# Fitting a nanobody to a DUF4279 domain

An arginine stood out on the target, a DUF4279 domain-containing protein from Pseudomonadota. It sat in a loop beside a set of strands, and the starting nanobody held it by salt bridge, backbone hydrogen bonds and side-chain packing at once.

Target: MTTTGEVYFAMYGDNFEPDEVTAYIGLTATEIFRKGPRSPDAPLRRNSCWSVSNGKIESDLIDVYEMSEALVTRLAPFAAKIVEAKQKFDLRCVFQTVLWIDQDEEAPMPAIGFGLPVIDFIHIVGATIDIDTYRN

Starting nanobody: QVQLVESGGGLVQAGGSLRLSCAASGFLSPFAITYWYRQAPGKEREWVAAIDHFLGNIEYADSVKGRFTISRDNAKNTVYLQMNSLKPEDTAVYYCYVDSTDEYWGQGTQVTVSA

Computed backbone of the complex, before any changes:
């Protein structure tokens, strides 16, 4: 059992095509969720979502400061386009952290926090912060 | 690989209550949605309730509004369906379904409501 973490930047909305966001910003999403069903019997998804992540990290030394800074380094050149896309497509932004925390009593806890460059990016694009933790 | 385990089904008299649980093991997208479906013998599967993991938005099928309540415990990665005022027509196998990076189905739990 080991701690796993992932950070995401996501834009979501009720009525937009995620591929149009990719084209407008010039940045390819890591994952897209589209409003509506995936298959004939699947339940309806109410929102579309466009998200970027650097992937999952599995380590005894999970550090959200480092993970979030790495993602923002990738995203910062697109900040102006993200702000424009948010208005154009009526989107909301979220900066999401997900942690699957090792329950071993001797395992180190992840370091959770955000440095000033990450805080600046979140403010510029008008993102909320959400942190989900799970017992692993 | 994500595994879903439903529990809480059983036999109950009309007017009674049951609480179903859907526990997920494995990594789910933070943008996942969990649904409860049910399928009665000889009928098509129908959705019952849904909860958005990220925004917390909840939806119910008209046939269960006011009687069923869906909820989620993030820390346990578990979604619940509280079923009150049960009727014989609620008799079915209840399935948990999660729309995440991939789609996942549980194996189902039987609910039987006797008159």
């Amino acid at each position: 059992m080991t701690t796993t973490g992932e950070v995401y930047f996501a834009m979501y909305g009720d009525n937009f095509e995620p591929d149009e966001v990719t084209a407008y910003i010039g940045l390819t999403a890591t994952e897209i969720f589209r409003k509506g069903p995936r298959s004939p019997d699947a339940p309806l998804r109410r929102n579309s979502c466009w998200s970027v992540s650097n992937g999952k990290i599995e380590s005894d030394l999970i550090d959200v400061y480092e993970m979030s800074e790495a993602l923002v380094t990738r995203l910062a050149p697109f900040a102006a386009k993200i702000v424009e896309a948010k208005q154009k497509f009526d989107l909301r932004c979220v900066f999401q952290t997900v942690l699957w925390i090792d329950q071993d009593e001797e395992a180190p806890m992840p370091a959770i926090g955000f440095g000033l460059p990450v805080i600046d990016f979140i403010h510029i694009v008008g993102a909320t912060i959400d942190i989900d933790t799970y017992r692993n | 690989q994500v595994q879903l385990v439903e529990s809480g089904g059983g036999l109950v008299q009309a007017g009674g209550s049951l609480r179903l649980s859907c526990a997920a093991s494995g990594f789910l997208s933070p943008f996942a949605i969990t649904y409860w479906y049910r399928q009665a013998p000889g009928k098509e599967r129908e959705w019952v309730a849904a909860i958005d993991h990220f925004l917390g938005n909840i939806e119910y099928a008209d046939s269960v509004k006011g009687r069923f309540t869906i909820s989620r415990d993030n820390a346990k990665n578990t979604v619940y369906l509280q079923m009150n005022s049960l009727k014989p027509e609620d008799t079915a196998v209840y399935y948990c379904y999660v729309d995440s990076t991939d789609e996942y189905w549980g194996q189902g739990t039987q609910v039987t409501v006797s008159a």

All structures and outcomes here were computed by modelling and evaluating the interface, not measured. Numbering runs sequentially along each chain, without an antibody scheme.

That arginine was target R45, which paired with binder D99. Nearby, the binder's CDR1 and CDR2 loops rested on the strands. Each variant was made from the working design, the best so far, and compared with it.

## F54I

This CDR2 replacement was predicted to weaken binding. The phenylalanine had packed against target Y12 and V94, whereas isoleucine kept V94 and traded Y12 for Q96. A shorter, branched side chain probably could not replace the contact between aromatic rings.

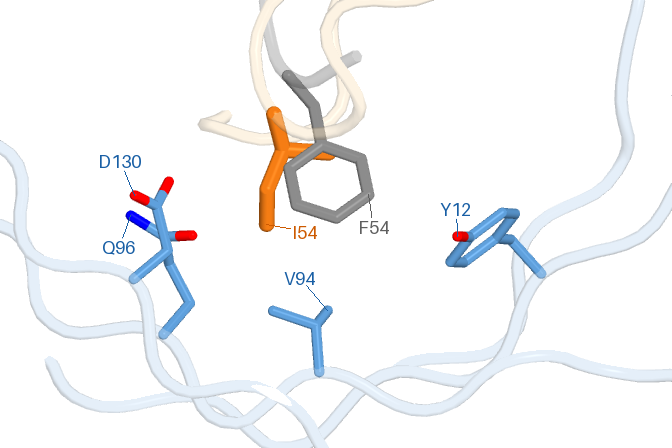
F54I beside target Y12, V94, Q96 and D130, with the old side chain gray, the new one orange and target residues blue. Each close-up shows one of several predicted models, with close polar atoms joined by dashes; only those that persist from model to model count as bonds in the text.

## S100R

S100R, in CDR3, was predicted to be very harmful. The serine's backbone had hydrogen-bonded to target R38. Arginine instead bonded to the backbone of target I32 and brought its positive charge close to target R45. Binder D99 and T101 also lost hydrogen bonds, suggesting that repulsion and bulk had unsettled the loop.

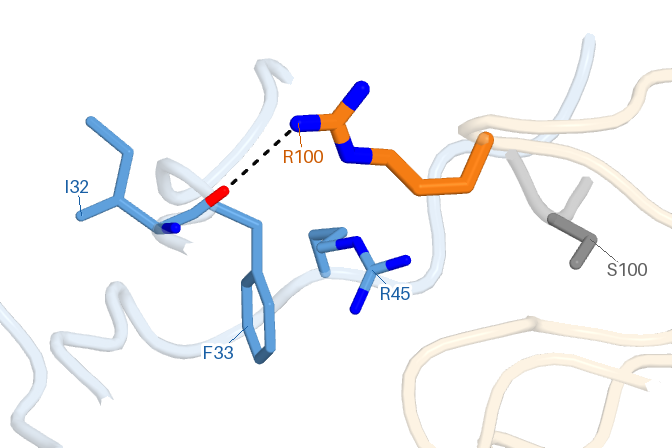
S100R near target I32, F33 and R45, with the old binder laid onto the new pose.

## Y35F

Removing the hydroxyl from this CDR1 tyrosine was predicted to be harmless. Phenylalanine still packed on target P43 but could not hydrogen-bond to the backbone of target L44, a bond that apparently added little. The working design kept its tyrosine.

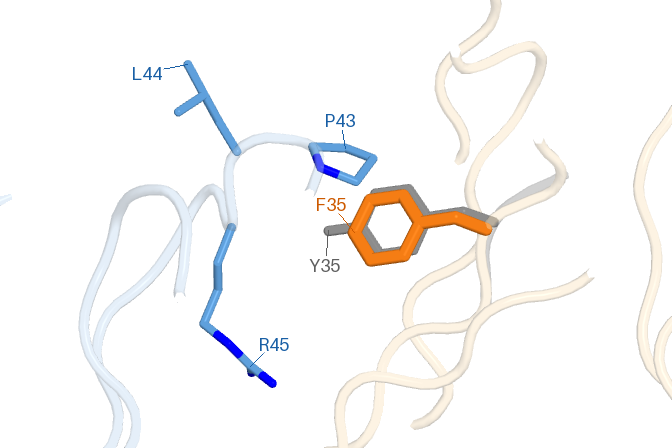
Y35F with target P43, L44 and R45.

## G26R

The prediction for G26R, in CDR1, was weaker binding. Both glycine and arginine only grazed target W100, while distant binder T101 lost a backbone hydrogen bond to target R38. The local contacts offered no clear explanation.

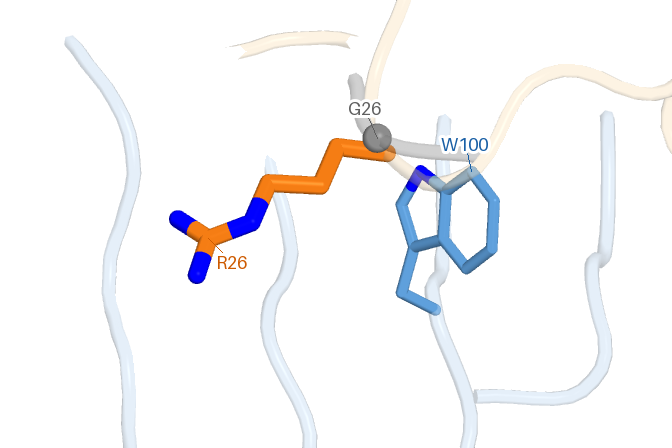
G26R next to target W100.

## Y35E

Glutamate at position 35 was predicted to be harmful. It formed a salt bridge with target R38 but gave up the tyrosine's contacts with target P43 and L44. Binder S100, T101 and E103 all lost their hold on R38, so the new charge pair may have displaced a more useful arrangement.

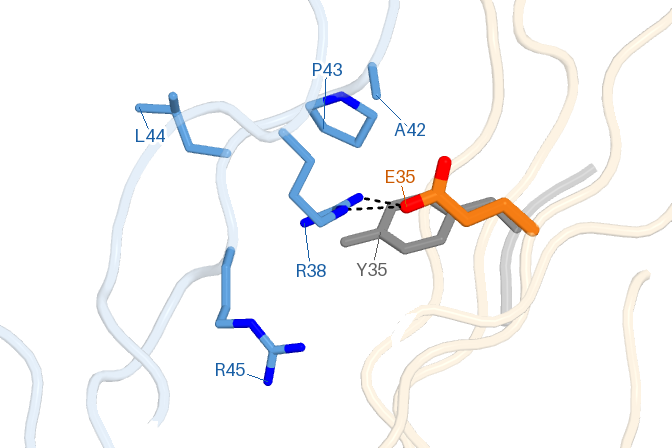
Y35E among target R38, A42, P43, L44 and R45.

## N57D

N57D, in CDR2, was predicted to strengthen binding. Asparagine had only brushed target N47. Aspartate, similar in shape but negatively charged, packed against target R46 and formed a salt bridge with it, as binder E59 had done from the start. Binder I33 and A50 also gained contact with target L44, and binder Y35 with target A42. The charge pairing plausibly drew the target loop closer, and D57 joined the working design.

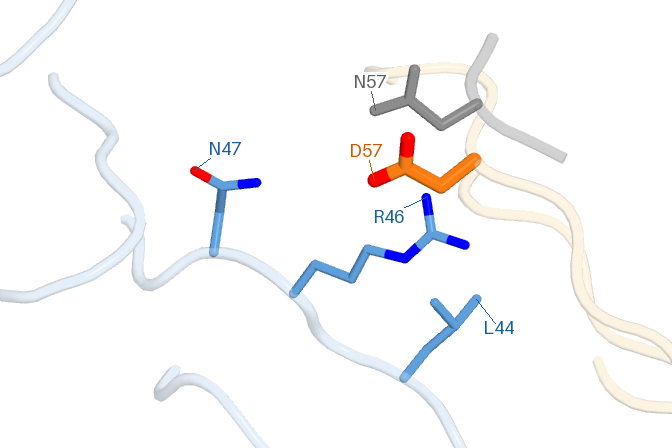
N57D with target L44, R46 and N47.

## P30V

Exchanging this CDR1 proline for valine was predicted to leave binding about the same. Valine retained target Y8 and Q96 but lost V98, while binder S29 picked up target F33. One small nonpolar residue seemed to serve as well as the other, and proline stayed.

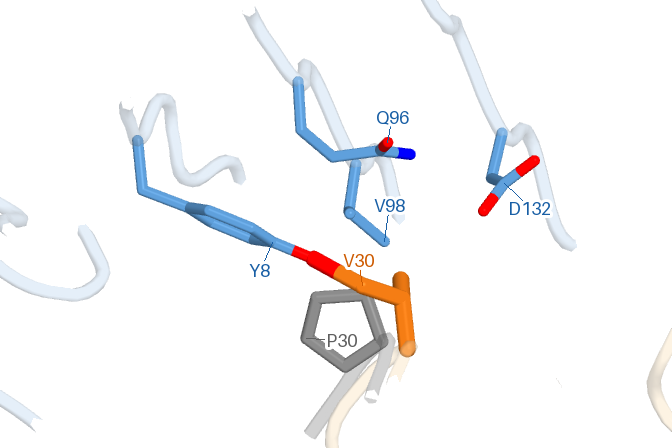
P30V against target Y8, Q96, V98 and D132.

## Y35F/S100V

Together, these replacements were predicted to be harmful. Binder F35 touched target S39 and A42, losing the tyrosine's contacts with P43 and L44. Binder V100 lacked the serine's backbone bond to target R38, and binder P30 and F31 lost some packing on the strands. Y35F alone had been tolerated in the starting design, which cast suspicion on valine, but S100V was never tested separately.

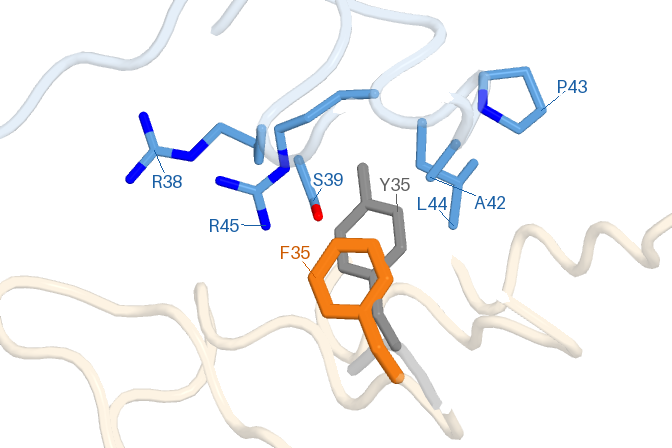
Y35F from this pair, with target R38, S39, A42, P43, L44 and R45.

## Y35M/F54N

This pair was predicted to weaken binding severely. Binder Y35 had met target A42, P43 and L44, and binder F54 had covered target Y12 and V94. With both rings gone, the complex could not be modelled with confidence, leaving no reliable new contacts to read. Polar asparagine seemed a poor match for that greasy patch, but the two effects could not be separated.

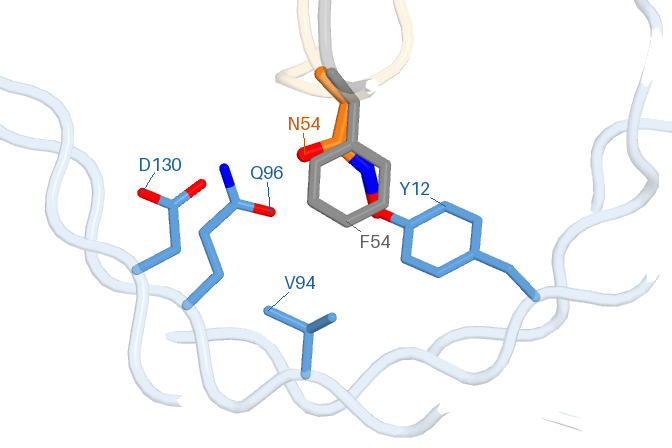
F54N from this pair, with target Y12, V94, Q96 and D130.

## L55N/I58F

Weaker binding was predicted for these two CDR2 replacements. Leucine had packed on target Y12 and N47, whereas asparagine made only marginal contact with N47. At binder position 58, both side chains merely skimmed target R46. Lost leucine packing was the likelier cause, though neither replacement was isolated.

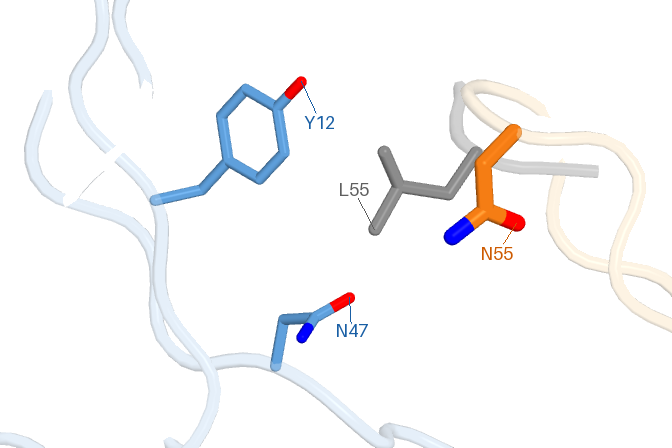
L55N from this pair, beside target Y12 and N47.

## Y35E with D57 present

In this background, Y35E was predicted to be strongly harmful. Glutamate touched target P43, lost the tyrosine's contacts with A42 and L44, and found no salt bridge. Binder I33 and T101 lost contacts too. An unpaired charge beside a largely nonpolar stretch of loop probably carried a high cost for shedding water.

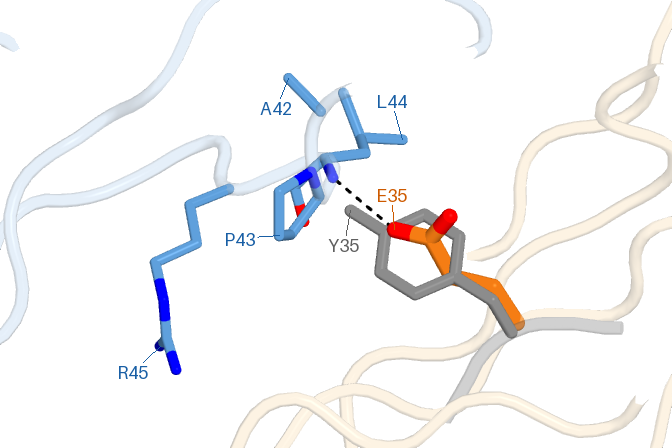
Y35E with target A42, P43, L44 and R45.

## P30F

Phenylalanine at position 30 was predicted to be helpful. Like proline, it packed on target Y8 and Q96, but it reached A10 instead of V98. Its neighbour, binder F31, left A10 and gained packing on target Y12 and R45, while binder S29 met target F33. The adjacent rings appeared to cover the strand surface more fully, and F30 was carried forward.

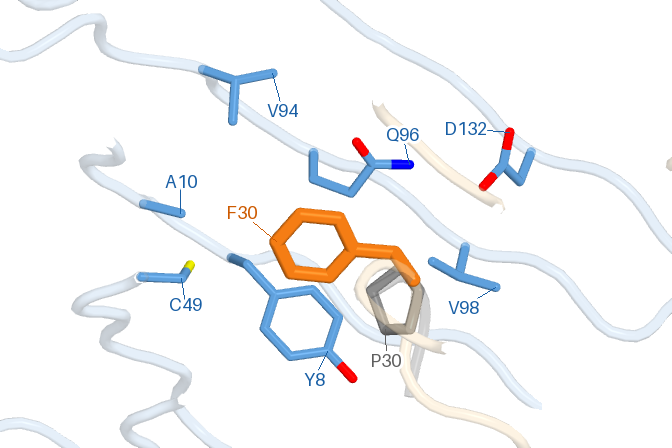
P30F over target Y8, A10, C49, V94, Q96, V98 and D132.

## S29G

Trimming this CDR1 serine to glycine was predicted to weaken binding. Serine had rested against target F33, and glycine made no lasting contact. Binder F27 moved from target T4 to V98, and binder A75 lost its backbone bond to target R135. Added loop flexibility may have compounded the lost packing.

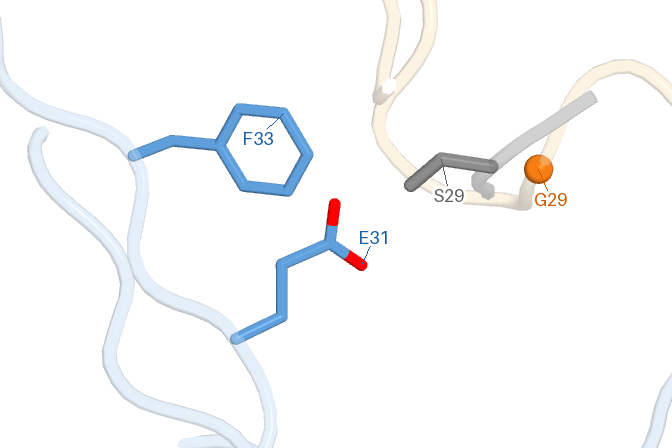
S29G near target E31 and F33.

## L55P

A large drop in binding was predicted for L55P. Leucine's packing on target Y12 and N47 disappeared, with no consistent contact from proline in return. Proline also restricts the backbone and may have distorted CDR2. As with L55N/I58F, losing the leucine went with a poorer result.

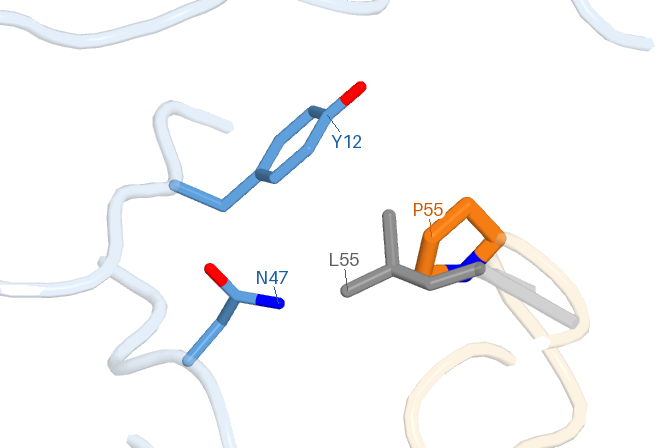
L55P beside target Y12 and N47.

## F30I

F30I was predicted to be harmful. Isoleucine kept target Y8 and Q96 but fell short of A10. Binder F31 returned to A10 and lost packing on target Y12, R45 and N47, largely undoing the shift seen with P30F. Given the valine result as well, the ring's size and shape seemed to matter more than hydrophobicity alone.

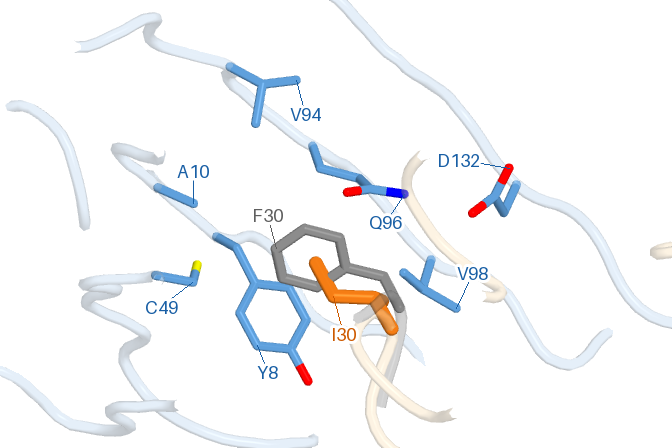
F30I over target Y8, A10, C49, V94, Q96, V98 and D132.

## F27H/Y35V

These two CDR1 replacements were together predicted to strengthen binding. Histidine preserved the phenylalanine's packing on target T4, K56 and W100. Valine gave up the tyrosine's contacts with target P43 and L44 and scarcely reached A42, but binder W47 gained A42 and binder A50 gained P43. A smaller residue may have let the target loop settle against these neighbours. Neither replacement could be credited alone, and both entered the working design.

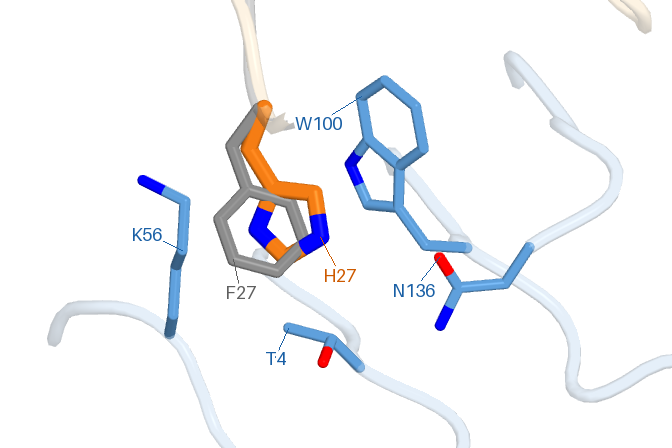
F27H from this pair, with target T4, K56, W100 and N136.

## The final design

The best design overall carried F27H/P30F/Y35V/N57D. It was predicted to bind far more strongly than the starting nanobody, with a confidently modelled interface.

Final nanobody: QVQLVESGGGLVQAGGSLRLSCAASGHLSFFAITVWYRQAPGKEREWVAAIDHFLGDIEYADSVKGRFTISRDNAKNTVYLQMNSLKPEDTAVYYCYVDSTDEYWGQGTQVTVSA

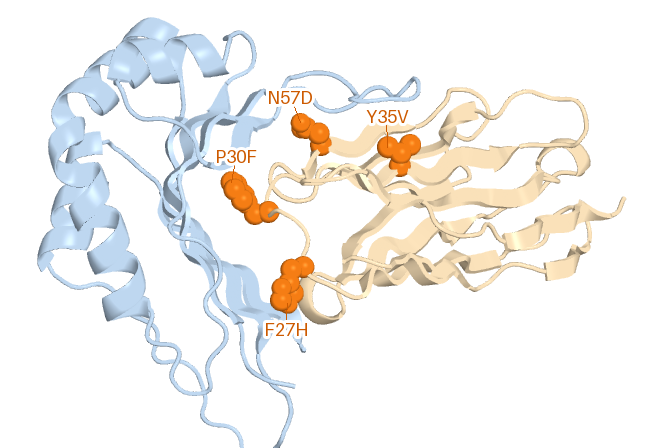
The whole final complex, with the target pale blue, the binder pale orange and side chains that differ from the start as orange spheres.

## What this target wants

On the strands, the predictions favored aromatic and nonpolar side chains: binder F30 over target Y8, A10 and Q96, binder F31 between target Y12, F33 and R45, and binder F54 and L55 around target Y12. Binder S29 was preferred to glycine against target F33, and either ring tried at binder position 27 fitted beside target W100.

At the target's arginines, the predictions favored well-placed acids, with binder D57 and E59 facing R46 and binder D99 facing R38 and R45, though only D57 was tested directly. Serine remained the preferred residue at binder position 100. Binder position 35 accommodated tyrosine, phenylalanine or, alongside H27, valine.

The predictions argued against glutamate at binder position 35, arginine at 26 or 100, proline at 55, and trading the rings at 30 or 54 for isoleucine.